# Fitting a minibinder to a GntR-type protein

The site on this target, an HTH gntR-type domain-containing protein from Microbacterium sp. Root53, poses a problem of mixed chemistry. Its largely helical surface places nonpolar side chains beside glutamates, aspartate and arginines. A binder has to cover the oily portion while leaving the charged groups access to water or a suitable partner.

Target sequence: MVDIMPRLERPETPRLSARVFEVLVEAFREGRLDEGEILRDSELAARLGVSRMPVREALLRLERIGLIDVEPSRFTRVTHVTEKLAQESLAFAGYTGGMLLRMLLPDLSPADHATLRMRVRALAVAADVAALAFALEELLSFLIGIDPRQFAARMLADTVPAVGRNVRALRRPLEELADLGAVEDLRAAVEARDAAAAEAALRDLRRLG

Starting minibinder, 69 residues: DEVKEKLYKIFEEFVEQRKDKLAPGGVAIYVFTLDDEDYVVILRRNKDSPEFQAKAFKDDEAVLSAELS

Predicted starting complex, target first:
Amino acid sequence: MVDIMPRLERPETPRLSARVFEVLVEAFREGRLDEGEILRDSELAARLGVSRMPVREALLRLERIGLIDVEPSRFTRVTHVTEKLAQESLAFAGYTGGMLLRMLLPDLSPADHATLRMRVRALAVAADVAALAFALEELLSFLIGIDPRQFAARMLADTVPAVGRNVRALRRPLEELADLGAVEDLRAAVEARDAAAAEAALRDLRRLG
Amino acid sequence: DEVKEKLYKIFEEFVEQRKDKLAPGGVAIYVFTLDDEDYVVILRRNKDSPEFQAKAFKDDEAVLSAELS
């Protein structure tokens, strides 16, 4: 046993790389990183006032969720979004968000339930795909944050920024992508604390196309 | 009226938070309570000009829309 337990020299600075990751995720959400844009770890490190190591660690984490592509010794680049990937991501949000709603809705505190209702209202008033993507990210992040140590939340947390970025790339009118009836069903199910109906409604948000 | 004046001031605060960060065409959404009423605000930066479009909703109805610099 001891021979397979490697000696740990000095721990990296994992909090700093997590902070860099959060900054870069917010840049994606604010539209400040374009598809195909070249990212240079030295420039990011200089702008953020950190060494290159936490930047490289954050970029690796972004690569694992498909937001960037790293070609060793050549480039680090923001990935392109196909129509198929964007539609798959919207479906993924519906399935995973629906699952989280099913698990959480019966036992939400009054404060969390009120917040959930406001997050669902943000979906209802979204006028285009960019607003829908933002509202979906906020809803998923909220559900994950209720019990961030549960297995589903831990597995899903890093997927939320990728879902949001990919959905924002959809170029169709909102009404072709989202079913207004499903949003109304979701509101009603959340108000009634009907977990099965809430799951079904969010899963059915994607109209297909 | 007094609520619309408060909402407009809130729009100015949200624009100030986003003006150096949100890219042209970008969107941010805020949810909050004002005077015991719940609001959703959608903030969008114009693609082709420096202005922002802000819209506040109460009970799914738009109650204030404004363009801000």

All structures and binding outcomes here are computed predictions, with no affinity measurement behind them.

In the starting model, the binder's sheet lies across target M118, V125, A131 and F134. Its first helix and the following loop meet the target around E30, while binder R44, D59 and D60 form salt bridges. Each mutant is made from and compared with the current lead, initially this design.

## 1. L22→Y

L22→Y gives a large predicted loss. Binder L22, in the loop after helix 1, rests against target E30, but with tyrosine the complex cannot be modelled reliably. The longer, rigid side chain may not fit where leucine does. The starting design remains the current lead.

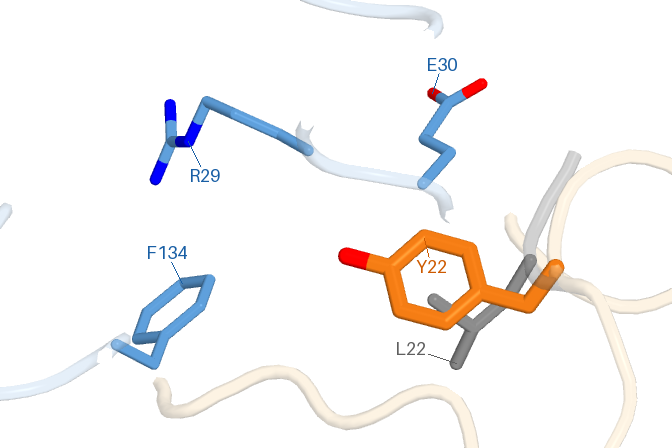
L22→Y is shown with the old side chain in gray, the new one in orange, and target R29, E30 and F134 in blue. The close-ups each come from a single predicted structure, whose polar contacts are dashed; only those that persist from model to model count as bonds in the text.

## 2. V40→A

A large predicted loss follows V40→A. The valine, on strand 2, nestles among target R121, A122 and V125, whereas the mutant has no dependable placement. Removing the branched side chain probably leaves a gap in the nonpolar interface, and valine stays.

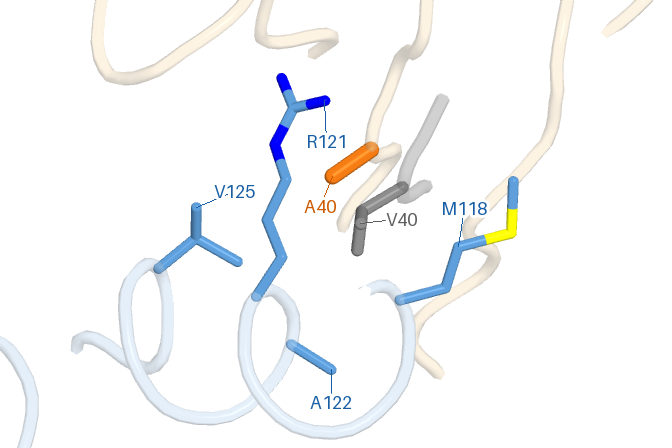
V40→A is shown with target M118, R121, A122 and V125.

## 3. A28→H

A28→H brings a predicted gain and becomes the current lead. Alanine on strand 1 touches target F134. Histidine keeps that contact and adds a hydrogen bond to target E30, although binder V27 loses contact with target A131. A polar aromatic ring plausibly suits a position between a phenyl ring and a carboxylate.

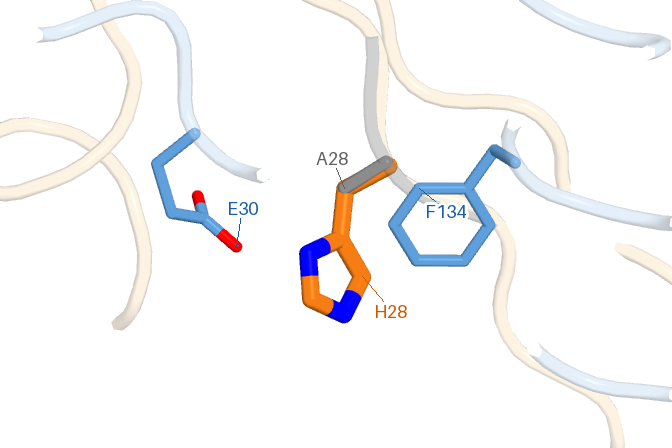
A28→H appears beside target E30 and F134.

## 4. G26→F/V31→L/A54→L

Together, G26→F/V31→L/A54→L produce a large predicted loss. In the current lead, V31 on strand 1 meets target M118, while G26 on the same strand and A54 on strand 3 have no consistent target partner. The mutant yields no trustworthy binding geometry. Every substitution adds bulk, so crowding is possible, but this result cannot locate it.

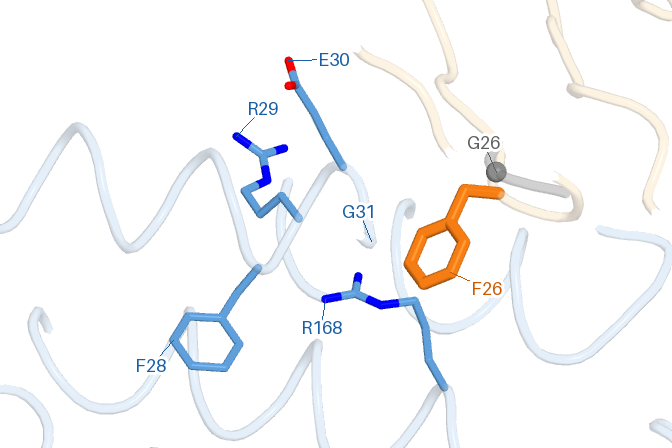
G26→F is drawn with target F28, R29, E30, G31 and R168.

## 5. Y39→E/D59→G/D60→R

For Y39→E/D59→G/D60→R, the predicted loss is large. Binder loop residue D60 pairs with target R121 and R187 and touches V125, despite the like charge of target E184 nearby. Arginine trades these contacts for a salt bridge to E184. Binder positions 39 and 59 only graze the target before and after.

Elsewhere, binder H28 loses its hydrogen bond, V27 regains target A131, and D38 gains a backbone hydrogen bond with target R121. Removing negative charge beside the target's arginines is a likely cost, though no substitution is isolated.

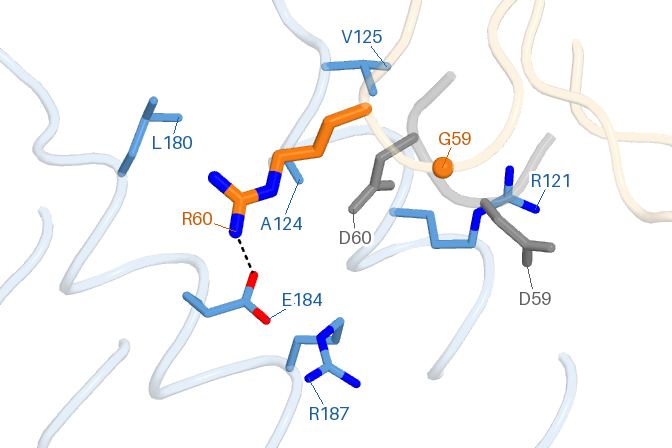
D60→R and D59→G are shown with target R121, A124, V125, L180, E184 and R187.

## 6. V27→A/H28→L/D38→E

V27→A/H28→L/D38→E leads to a large predicted loss and a different binding arrangement. In the current lead, these binder residues engage target A130, E30, F134 and M118. Now binder A27 meets target V23, L28 skims target R47, L48 and G49, and E38 pairs with target R15. The relocation suggests that the altered strands no longer match the original site.

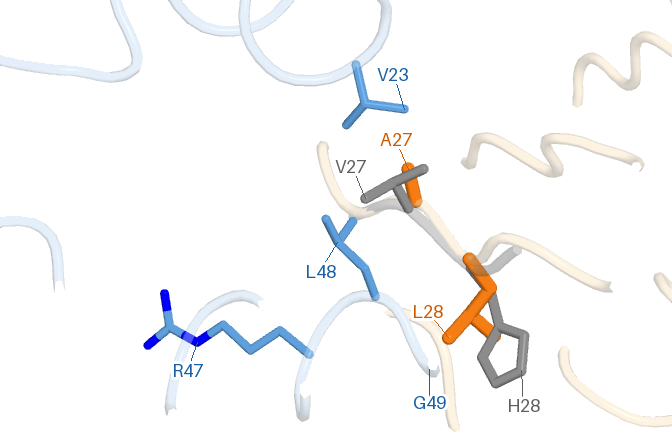
V27→A and H28→L are shown near target V23, R47, L48 and G49, with the old binder laid onto the new pose.

## 7. V31→L

V31→L leaves predicted binding essentially unchanged. Leucine preserves the strand 1 contact with target M118 and reaches R119, while binder V27 regains target A131. There seems to be room for the extra carbon without a clear benefit, so the current lead keeps valine.

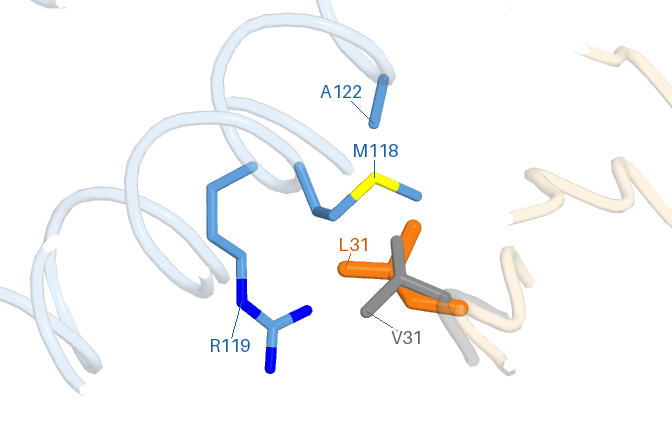
V31→L appears with target M118, R119 and A122.

## 8. Y30→G/I42→V/F57→Y

The result of Y30→G/I42→V/F57→Y is a predicted loss. Binder I42 on strand 2 and F57 on strand 3 both lean against target V125. Tyrosine maintains its contact, but the shorter valine hardly reaches. Binder position 30 has no lasting target contact in either form, although glycine often destabilizes a sheet. Thinner packing or a looser fold could each contribute.

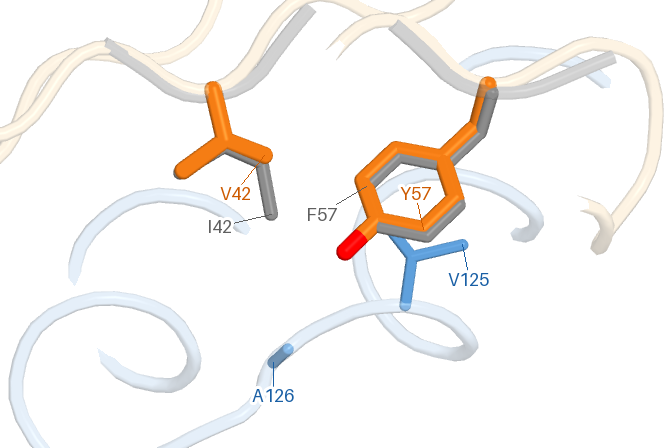
F57→Y and I42→V are drawn beside target V125 and A126.

## 9. G26→F/V31→L/F32→Y

With G26→F/V31→L/F32→Y comes a predicted gain, and all three strand 1 substitutions enter the current lead. Where glycine has no regular partner, F26 lies against target R29, E30, G31 and R168. Binder L31 adds target R119 to its M118 contact, and position 32 stays out of the interface. Binder K21 and V27 pick up packing with target E30 and A131, respectively, while A23 loses target R32 and H28 loses its hydrogen bond to E30.

The new aromatic surface is an attractive explanation, since V31→L alone is neutral, but F32→Y may also matter. Mutant 4 shares F26 and L31, so its loss suggests that A54→L is harmful or that the pair needs Y32.

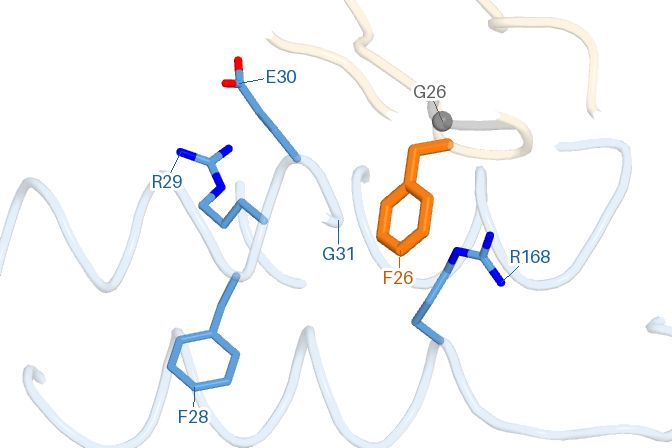
G26→F is shown among target F28, R29, E30, G31 and R168.

## 10. A23→T/F26→K/V40→Y

A23→T/F26→K/V40→Y incurs a large predicted loss. In the current lead, loop residue A23 makes a backbone-to-backbone hydrogen bond with target E30, F26 covers the neighboring surface, and V40 sits against target R121, A122 and V125. No convincing complex emerges for the mutant. Threonine may distort the loop, lysine lacks a flat packing face, and tyrosine may overfill the valine site; their effects cannot be separated.

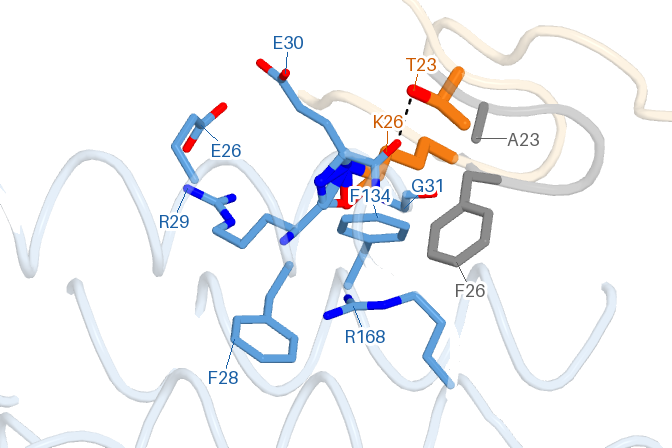
F26→K and A23→T appear with target E26, F28, R29, E30, G31, F134 and R168.

## 11. D60→L

On its own, D60→L causes a large predicted loss. The loop aspartate forms a salt bridge with target R187 while lying near E184, and with leucine the binder's placement becomes uncertain. Any relief from repulsion appears to be outweighed by losing the ion pair, consistent with the arginine variant in mutant 5.

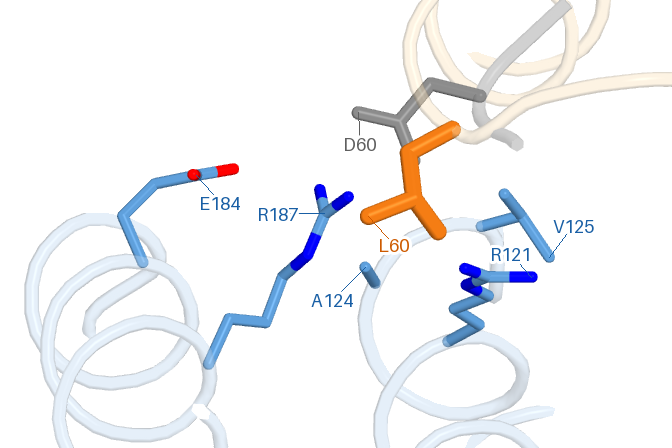
D60→L is laid onto the earlier design's pose beside target R121, A124, V125, E184 and R187.

## 12. L43→M

L43→M registers a predicted loss. Neither side chain at this strand 2 position stays in contact with the target, so direct contacts do not explain it. Binder R18 loses its salt bridge to target E26 and K21 its backbone hydrogen bond with target R32, while H28 gains a hydrogen bond to the backbone of target R29. Altered packing inside the binder may shift its helix and loop.

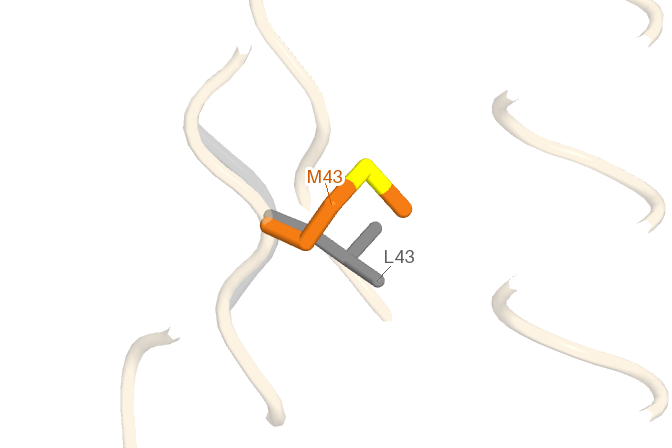
L43→M is shown with no target residue close enough to draw.

## 13. H28→P

The prediction for H28→P is a large loss. Histidine lies against target F134, whereas the proline mutant has no well-defined bound position. Proline lacks a backbone NH and restricts backbone angles, so it probably disrupts strand 1 in a way that alanine and histidine do not.

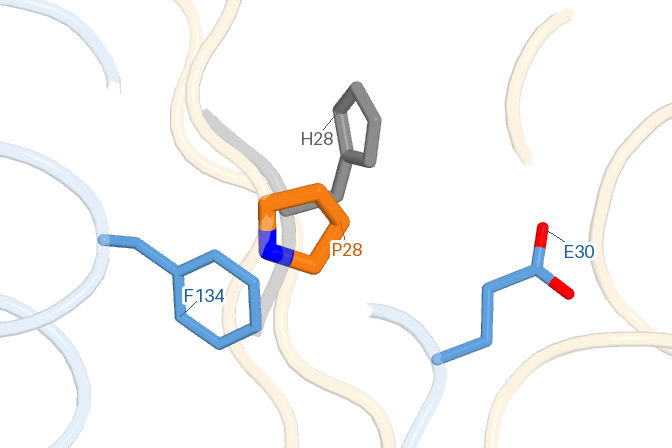
H28→P is drawn with target E30 and F134.

## 14. K21→L/R44→A/F57→E

Combining K21→L/R44→A/F57→E gives a large predicted loss. Binder loop residue K21 engages target E30 and R32, R44 on strand 2 pairs with target D128, and F57 covers target V125. The mutant cannot be placed with confidence. It removes an ion pair's positive partner and puts a carboxylate at a nonpolar contact, both plausible costs, though neither is tested alone.

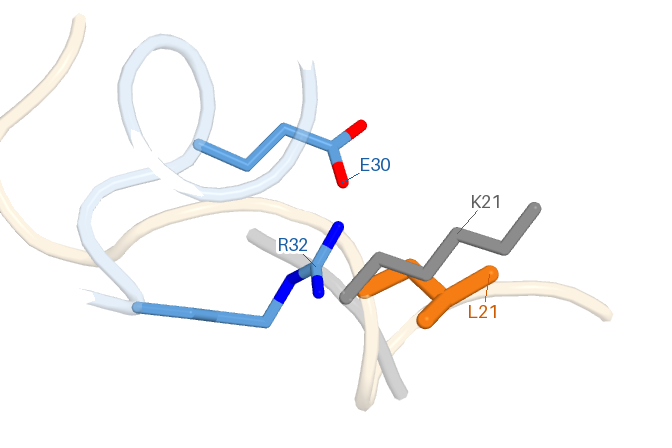
K21→L is laid onto the earlier design's pose next to target E30 and R32.

## 15. R18→K

R18→K is about neutral in predicted binding. Arginine on helix 1 bridges target E26 and E30, while lysine pairs only with E30. A positive charge near E30 may therefore be sufficient here. The current lead retains arginine.

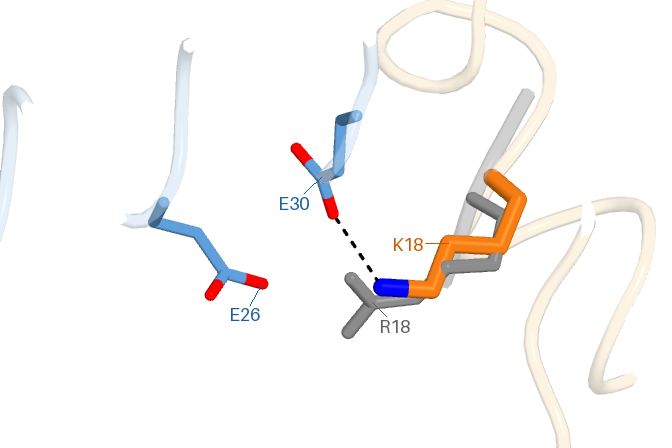
R18→K appears beside target E26 and E30.

## 16. R18→K/K58→E/D60→L

A large predicted loss accompanies R18→K/K58→E/D60→L. Binder R18 and D60 make salt bridges in the current lead, and K58 on strand 3 has no persistent target contact. The mutant's binding geometry is unresolved. D60→L is the likeliest cause, since it gives a large loss alone and R18→K does not; the effect of K58→E is unknown.

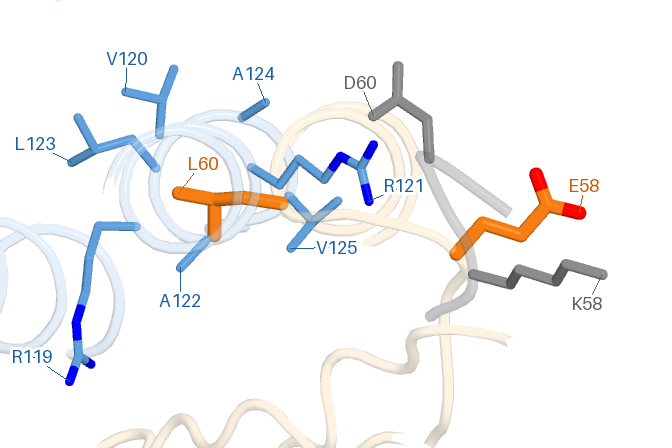
D60→L and K58→E are laid onto the earlier design's pose, with target residues R119 through V125.

## The final design and what the target favors

Mutant 9 is the best design overall. It carries G26→F/A28→H/V31→L/F32→Y and shows a large predicted gain over the start, with a confidently modelled interface.

Final sequence: DEVKEKLYKIFEEFVEQRKDKLAPGFVHIYLYTLDDEDYVVILRRNKDSPEFQAKAFKDDEAVLSAELS

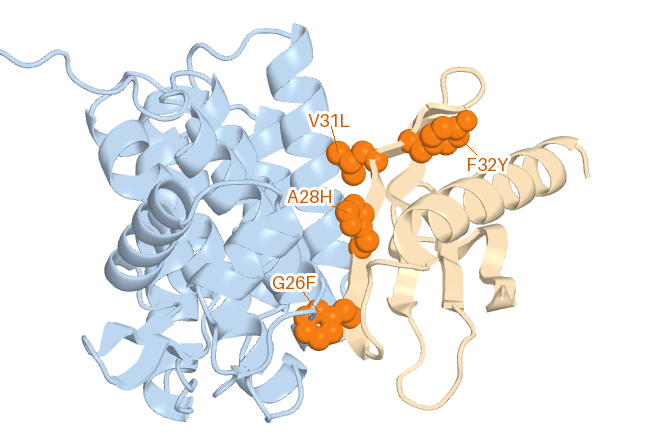
The whole final complex shows the target in pale blue and the binder in pale orange, with side chains that differ from the start as orange spheres.

The predictions favor a largely nonpolar sheet face against the target's helices. Binder V27 and I29 cover the patch formed by target A130, A131, F134 and A135, while binder V40, I42 and F57 surround target V125. Valine is the preferred residue among those tried at position 40, and either valine or leucine serves at 31. Histidine is favored at 28 beside target F134, although its hydrogen bond does not persist. Phenylalanine at 26, in the company of L31 and Y32, extends the interface over target R29 to G31 and R168.

Around this face, the models favor complementary charges: arginine or lysine at binder 18 for target E30, and especially aspartate at 60 for target R187. They also retain binder R44 against target D128, binder D59 against target R121, and the backbone hydrogen bonds of binder K21 and A23. They disfavor tyrosine at 22, proline at 28, alanine at 40 and removal of the charge at 60. Even away from the interface, leucine is preferred to methionine at 43, probably because the binder's own packing positions the residues that meet the target.